# Substitutions in an antibody Fv against a LytTR family protein

Target, a LytTR family transcriptional regulator DNA-binding domain-containing protein from a Bacteroidota bacterium: MAVPLTFRKNGFPYIRDGEDVLYAMAKDQNAILQFENGDQEMFGYRLNKFHQLVYLSNLFRRVHRSYLVKLCKVVNCKWLKAILANGEIIPLSRKGYKIVKKYLAMQKKQAALQDSSAS

Starting antibody Fv: VH: QVQLQQPGAELVKPGASVKLSCKASGYTITDAMMNWVKQRPGQGLEWIGNIVPEIDYTNYNERFKSKATLTVDTSSSTAYMQLSSLTSDDSAVYYCARQSKETTGLDYWGQGTLVTVSA VL: EIVMTQAAPSVPVTPGESVSISCRSSKSLDELGGFSSLYWFLQRPGQSPQLLIYRISNRFSGVPDRFSGSGSGTAFTLRISRVEAEDVGVYYCLQDHLGILTFGAGTKLELK

Computed backbone of the complex, before any changes:
Amino acid sequence: MAVPLTFRKNGFPYIRDGEDVLYAMAKDQNAILQFENGDQEMFGYRLNKFHQLVYLSNLFRRVHRSYLVKLCKVVNCKWLKAILANGEIIPLSRKGYKIVKKYLAMQKKQAALQDSSAS
Amino acid sequence: QVQLQQPGAELVKPGASVKLSCKASGYTITDAMMNWVKQRPGQGLEWIGNIVPEIDYTNYNERFKSKATLTVDTSSSTAYMQLSSLTSDDSAVYYCARQSKETTGLDYWGQGTLVTVSA
Amino acid sequence: EIVMTQAAPSVPVTPGESVSISCRSSKSLDELGGFSSLYWFLQRPGQSPQLLIYRISNRFSGVPDRFSGSGSGTAFTLRISRVEAEDVGVYYCLQDHLGILTFGAGTKLELK
């Protein structure tokens, strides 16, 4: 379990795996966590607080004022939008777009190096 | 080489404010969190607060919320703490300390600024 | 509100002895998942604090292997084997809980 996320239900804690989070988004004064299996959890804090709490885990990147995404689940980007592994599309700021493009370029370069060594 | 440079001393009058600086070198200031710690003469360490420079997000010890304000100027790689409404209880050494992704701890410290509030 | 307790304000020691320094948290770290951890620091006389142990048991770079950290739940220990004269100073534990940091009051290691 890479990043345990603790939630409460009826006063009892329960744990979700942060590796299953696809992205977090701001909604009203809370962060909503979108999981790969389709589940959503309200984190109960603002997106900036969630960003701070996972900042040191190095799994997520802030790609838009309202979105924090698990970078390895972005499969493509175009026109200031990111296309996620589950087909969802989220907006990118200009800074977020540069972050995603750099990541995707590195992934293509790494895949090409692995293919050439296999031959 | 990571270094945090702080001025050695500040002499201030009761009721005034002071803005303490912490200049970071040897790393990119937005790659880590910055913390501030108080130590009165002969006393232990008190955590004041921290800041996530990438998003300008702060956490404060409740005892310091009305006393301290944390900021960062990323263009000058300098973190700041402003202390307001100074009293003799604010006479102390104030450290800045980096919180890195590698350790998640306070791995590098400044030499501290001695603030003396003289009536 | 987290309270970190270091019950011993000072520990006298003879060079070559082993010593343990205790730290207790008012809340269990196990209940807080990945958003809580514990750290140890040494402050030698006239110096800034320095990191010794991060995330309970990991030694920071350059820290001698005679320093070790352990613990879980509410109880944590820093062990120093074969204490040397350079080990004198004040030892602090620190808990990070949801981005809020709390130091213990410190334990002073003194030569007899």

The site centres on a helical stretch of the target, where polar Asn48, Lys49, His51 and Gln52 lead into the more hydrophobic Leu53, Tyr55 and Leu56. Antibody residues carry H: (heavy) or L: (light), target residues have no prefix, and numbering is sequential along each chain. All structures and binding effects here are computed predictions, not experimental findings. Each variant is compared with its parent, the best design so far.

## H:N59D, H:S100N, L:G34E

Problem: True or false: these substitutions weaken predicted binding.

Solution: True, and no reliable pose emerges. In the parent, H:Asn59 in CDR-H2 hydrogen-bonds to Lys49, while H:Ser100 and L:Gly34 graze Leu56 and Pro4. Aspartate might seem suited to lysine, so the contacts leave this loss unexplained.

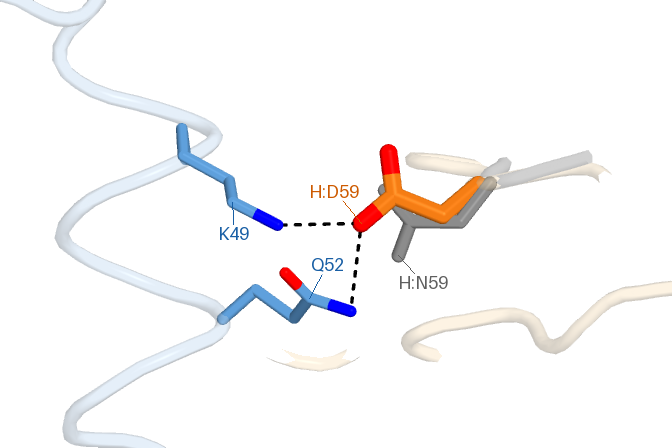
H:N59D beside Lys49 and Gln52, with the old side chain gray, the new orange and target residues blue. Each close-up shows one of several predicted models, with close polar atoms joined by dashes; only those that persist from model to model count as bonds in the text.

## H:Y57I, H:N59W, L:G33A

Problem: How do these changes affect the thermodynamic favourability of binding?

Solution: It is predicted to fall. The parent's H:Tyr57 rests against Asn48, Lys49 and Gln52, while L:Gly33 only brushes Pro4. The new pose is uncertain, but hydrophobic isoleucine and bulky tryptophan may suit the polar patch poorly.

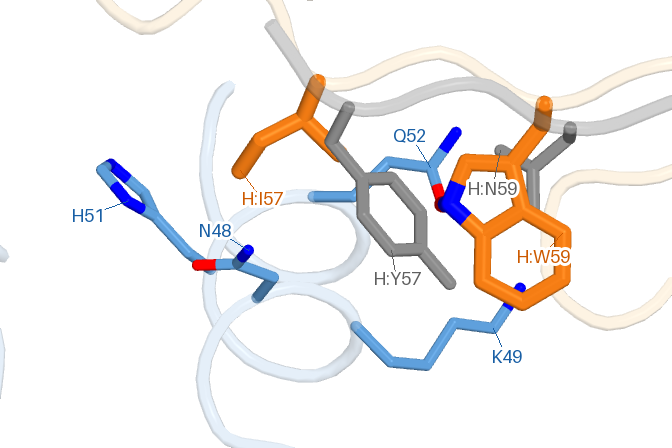
H:Y57I and H:N59W near Asn48, Lys49, His51 and Gln52.

## H:S100R, L:F35L, L:G99A

Problem: How does this trio alter recognition of the target?

Solution: Modelled recognition worsens greatly, leaving no dependable pose. Leucine removes the CDR-L1 ring that lies against Leu5, Leu53 and Val54. The other substitutions enlarge residues at the helix's edge, so lost packing or crowding could be responsible.

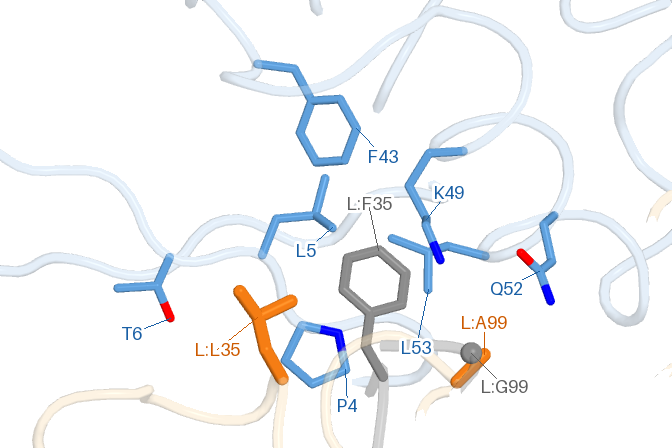
L:F35L and L:G99A near Leu5, Phe43, Gln52 and Leu53.

## H:K101F, L:L98F, L:G99S

Problem: True or false: this variant is a weaker predicted binder.

Solution: True, by a wide margin. In the parent, H:Lys101 in CDR-H3 meets Tyr55, Leu56 and Asn58, and L:Leu98 in CDR-L3 meets Leu53. Any relief from removing positive charge near Arg61 appears outweighed, though the new contacts are unresolved.

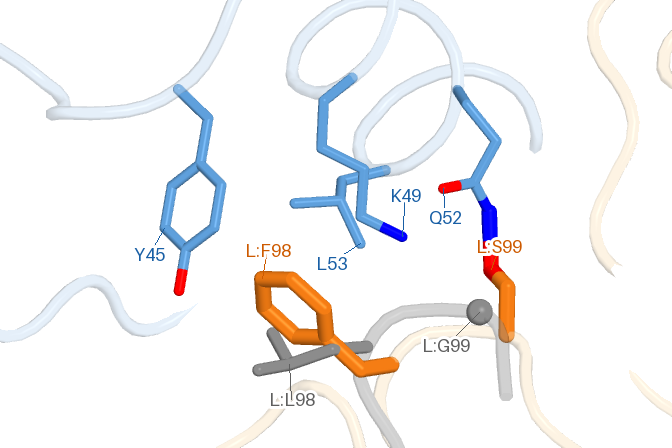
L:L98F and L:G99S near Tyr45, Lys49, Gln52 and Leu53.

## H:D31A, H:M33S, H:N59H

Problem: What happens to binding favourability with these substitutions?

Solution: It drops sharply in the prediction, with no settled pose. Serine is probably too short to replace H:Met33 of CDR-H1 against Tyr55 and Leu56. Histidine may also disrupt the bond to Lys49, whereas H:Asp31 has little contact to lose.

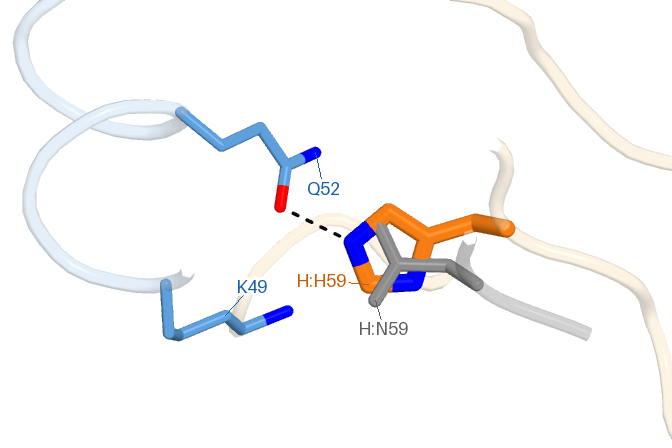
H:N59H beside Lys49 and Gln52.

## H:Y57F, H:S100T

Problem: How does this pair change recognition?

Solution: Predicted recognition worsens. The ring facing Asn48, Lys49 and Gln52 loses its hydroxyl, and H:Ser100 gains a methyl near Leu56. That patch may prefer a polar partner, but no trustworthy pose emerges and neither change is isolated.

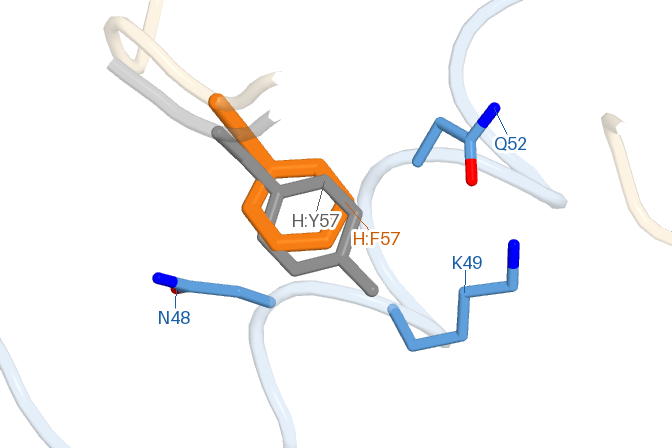
H:Y57F beside Asn48, Lys49 and Gln52.

## H:T30L, H:K101V

Problem: True or false: these changes reduce computed affinity.

Solution: True, and the antibody's placement becomes unclear. H:Thr30 bonds to Tyr55 through its backbone, which leucine could also do. Short, branched valine may lack lysine's reach across Tyr55, Leu56 and Asn58.

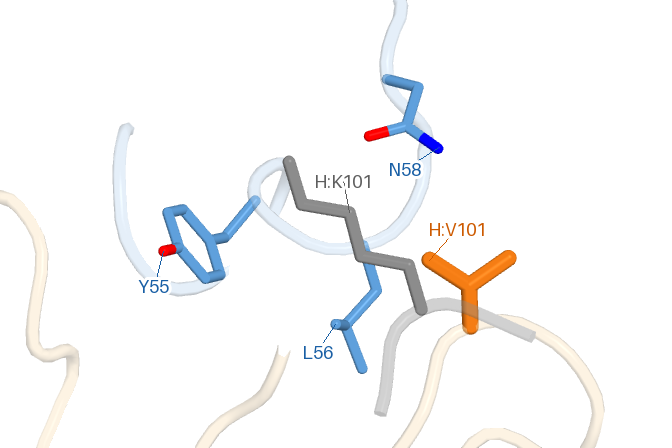
H:K101V beside Tyr55, Leu56 and Asn58.

## H:V52L, H:E54H, L:E31S

Problem: How does binding favourability respond to this combination?

Solution: It is predicted to fall steeply. The parent's H:Val52 sits against Gln52 and Tyr55, H:Glu54 skims His51, Tyr55 and Arg62, and L:Glu31 brushes Thr6. Losing negative charge near Arg62 may matter, though no reliable pose confirms this.

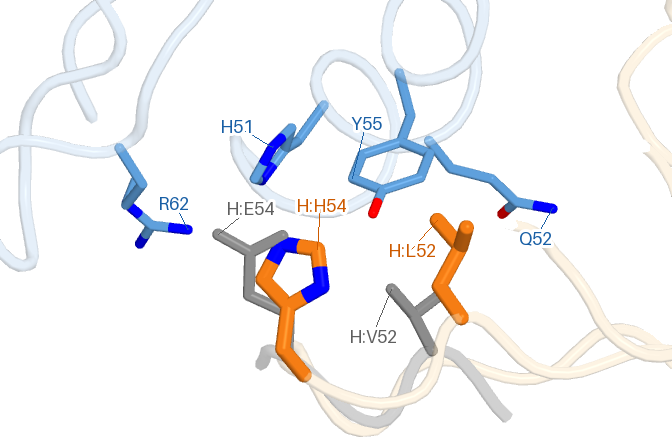
H:V52L and H:E54H near His51, Gln52, Tyr55 and Arg62.

## H:I55L, H:T104R, L:L98R

Problem: What do these substitutions do to recognition?

Solution: Modelled recognition declines, so the starting design remains the parent. Arginines replace residues touching Leu56 and Leu53, plausibly putting charge against hydrophobic surface, while leucine reshapes the side chain facing Asn48 and His51. The resulting contacts are uncertain.

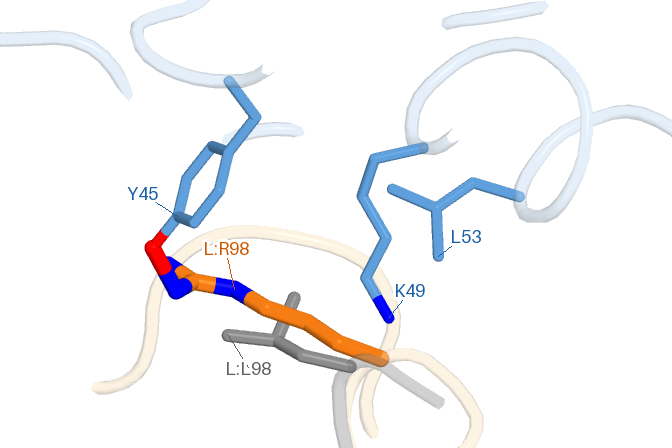
L:L98R beside Tyr45, Lys49 and Leu53.

## H:V52L, H:N59S

Problem: True or false: this pair weakens predicted binding.

Solution: False, predicted binding strengthens, and this variant becomes the parent. H:Leu52 keeps valine's contacts with Gln52 and Tyr55 and also reaches His51. H:Ser59 hydrogen-bonds to Gln52 where asparagine bonded to Lys49, and H:Asn50 gains a bond to Gln52 too.

Fuller packing and better pairing with the glutamine's amide may both help. The earlier loss with H:V52L therefore probably depends on its companions.

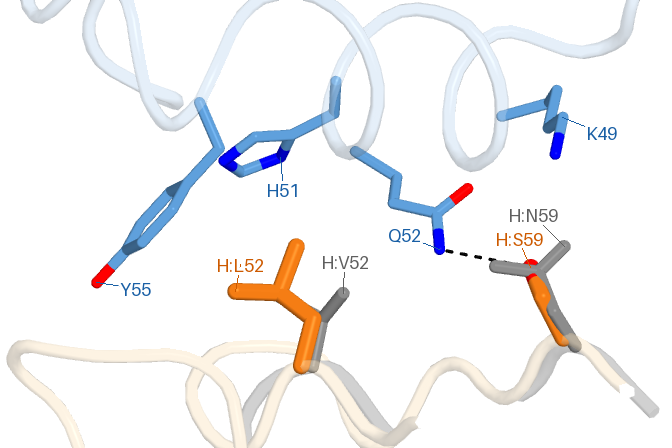
H:V52L and H:N59S near Lys49, His51, Gln52 and Tyr55.

## H:K101R, L:F35Y, L:L98Y

Problem: How is thermodynamic favourability affected by this trio?

Solution: It rises in the prediction, and all three substitutions carry forward. H:Arg101 trades lysine's hydrogen bond with Asn58 for one to the Tyr55 backbone, despite remaining near positive Arg61. L:Tyr35 lies against Val3 and Ser57, whereas phenylalanine met Leu5, Phe43, Leu53 and Val54.

L:Tyr98 retains Leu53, adds Pro4 and bonds to the Ala2 backbone, while its own backbone bond moves from Lys49 to Gln52. Together, the gains apparently outweigh lost links from H:Thr30 to Tyr55, H:Asn50 to Gln52 and H:Leu52 to His51.

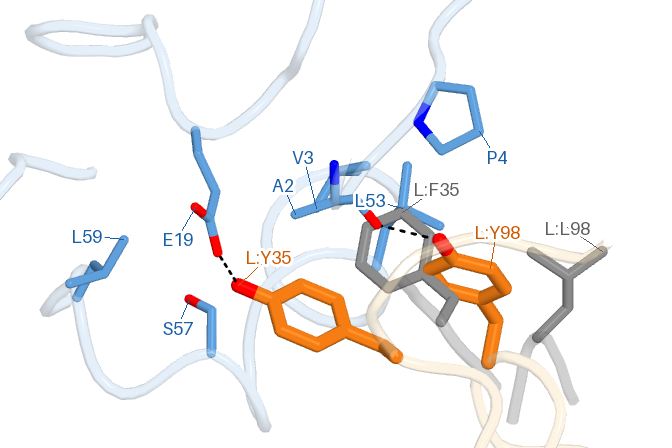
L:F35Y and L:L98Y near Ala2, Val3, Pro4, Leu53 and Ser57, with the old binder laid onto the new pose.

## H:I55D, H:Y57N, L:I100T

Problem: How do these changes alter recognition?

Solution: Predicted recognition becomes much worse. Where isoleucine leaned on Asn48 and His51, H:Asp55 bonds to His51 and forms a salt bridge with Arg62. H:Asn57 gives up tyrosine's Lys49 contact but bonds to Gln52 and the Asn48 backbone.

H:Asp31 loses its backbone bond to Tyr55, and neither L:Ile100 nor L:Thr100 steadily touches the target. These mostly attractive contacts do not explain the loss.

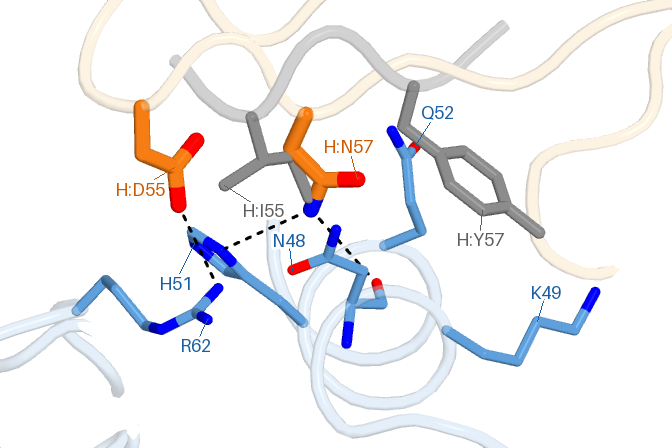
H:Y57N and H:I55D near Asn48, His51, Gln52 and Arg62.

## H:A32R, H:L52P, L:Y98R

Problem: True or false: this combination lowers predicted affinity.

Solution: True, severely, and no convincing pose remains. Arginine replaces the ring against Pro4 and Leu53, and proline may distort CDR-H2 beside Gln52 and Tyr55. Enlarging H:Ala32 could also disturb its backbone bond to Tyr55.

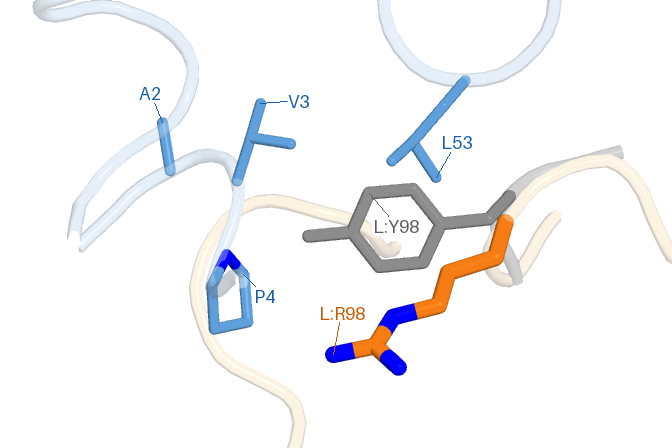
L:Y98R near Ala2, Val3, Pro4 and Leu53, with the variant laid onto the parent's pose.

## H:I55D, H:Y57N, L:L101F

Problem: What does this set do to binding favourability?

Solution: Computed favourability goes up, making this the new parent. In place of isoleucine and tyrosine packing, H:Asp55 again pairs with Arg62, and H:Asn57 bonds to Gln52 and the Asn48 backbone. The pose shifts: H:Thr30 regains Tyr55, H:Leu52 regains His51, and H:Pro53 meets Tyr55. H:Asp31 and H:Arg101 lose bonds to Tyr55, and H:Gln99 leaves Leu56.

Only the CDR-L3 substitutions distinguish this variant from the one carrying L:I100T. Neither leucine nor phenylalanine at L:101 holds a target contact, suggesting an indirect effect on loop shape or chain pairing.

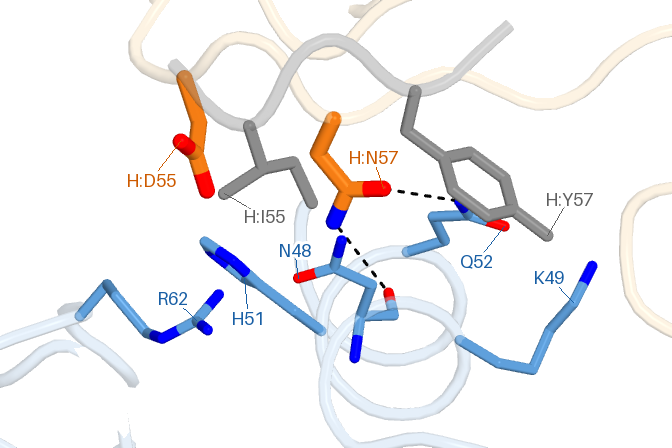
H:Y57N and H:I55D beside Asn48, Lys49, Gln52 and Arg62.

## H:N57Q, H:S100D, L:G34V

Problem: How does recognition respond to these substitutions?

Solution: It deteriorates greatly in the model. Longer H:Gln57 keeps Asn48 but abandons Gln52 for His51 and Arg62, and H:Thr58 also loses Gln52. L:Val34 lacks glycine's backbone bond to Thr6, and L:Tyr35 loses its backbone pairing with Pro4, perhaps because valine restricts the loop. H:Asp100, like serine, only grazes Leu56. Gains including a salt bridge from H:Arg101 to Glu19 apparently cannot compensate.

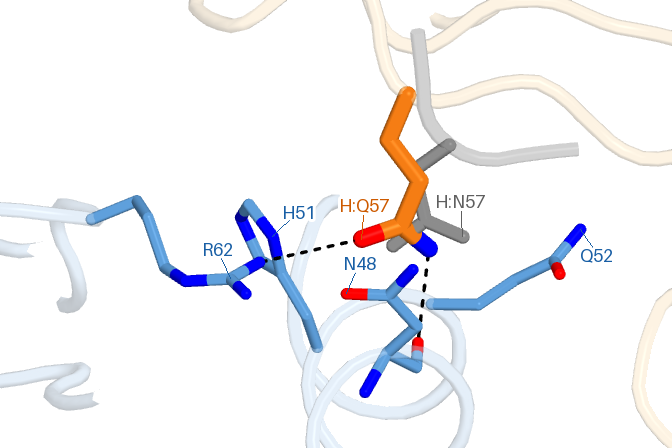
H:N57Q beside Asn48, His51, Gln52 and Arg62.

## H:L52Y, H:R101W

Problem: True or false: these aromatic substitutions weaken predicted binding.

Solution: True, drastically, so the parent stays. There, H:Leu52 covers His51, Gln52 and Tyr55, and H:Arg101 meets Leu56 and Ser57. The variant adopts a different pose, with both new rings against Trp79 and Tyr97, suggesting that together they fit the original site poorly.

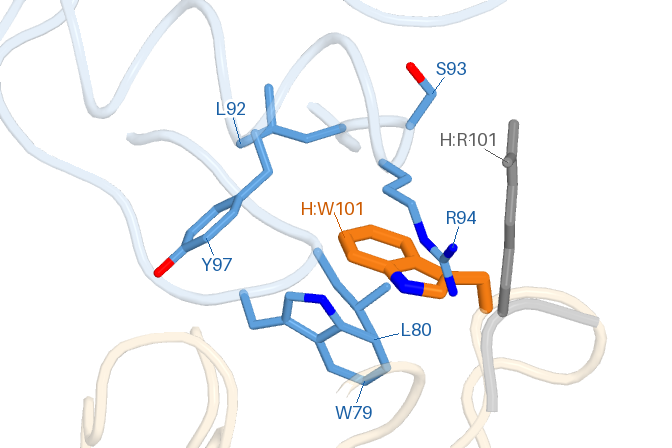
H:R101W near Trp79, Leu80, Arg94 and Tyr97, with the old binder laid onto the new pose.

## What the target wants

The best design, predicted to bind far better than the start, carries H:V52L, H:I55D, H:Y57N, H:N59S, H:K101R, L:F35Y, L:L98Y and L:L101F.

Final sequence: VH: QVQLQQPGAELVKPGASVKLSCKASGYTITDAMMNWVKQRPGQGLEWIGNILPEDDNTSYNERFKSKATLTVDTSSSTAYMQLSSLTSDDSAVYYCARQSRETTGLDYWGQGTLVTVSA VL: EIVMTQAAPSVPVTPGESVSISCRSSKSLDELGGYSSLYWFLQRPGQSPQLLIYRISNRFSGVPDRFSGSGSGTAFTLRISRVEAEDVGVYYCLQDHYGIFTFGAGTKLELK

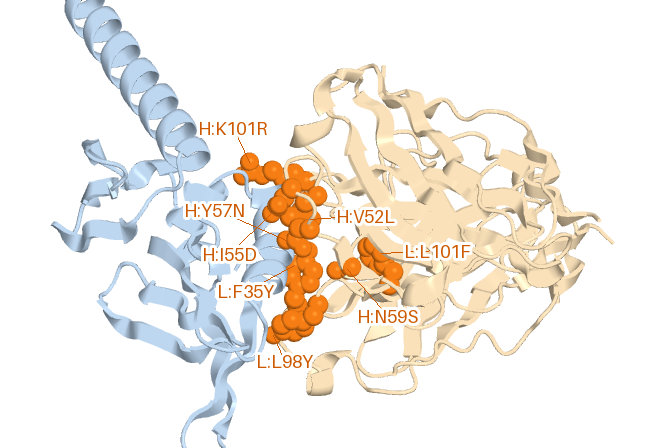
The final complex, with the target pale blue, the binder pale orange and substituted side chains as orange spheres.

The predictions favour compact polar residues on the site's polar side: H:Asn57 and H:Ser59 bonding to Gln52, and H:Asp55 pairing with Arg62. The benefit of H:Asp55 and H:Asn57 is not isolated, since they succeed alongside L:Phe101 and fail alongside L:Thr100.

Around Tyr55 and Leu56, the models favour medium-sized hydrophobic H:Met33 and H:Leu52, with long H:Arg101 reaching the Ser57 backbone. Aromatic L:Tyr35 and L:Tyr98 cover Leu53 and the target's N-terminal segment, while flexible L:Gly34 bonds to Thr6.

Although substitutions always come in groups here, the predictions argue against shrinking H:Met33, enlarging L:Gly34, lengthening H:Asn57 to glutamine, or placing arginine at L:98, proline or tyrosine at H:52, or hydrophobic residues at H:101.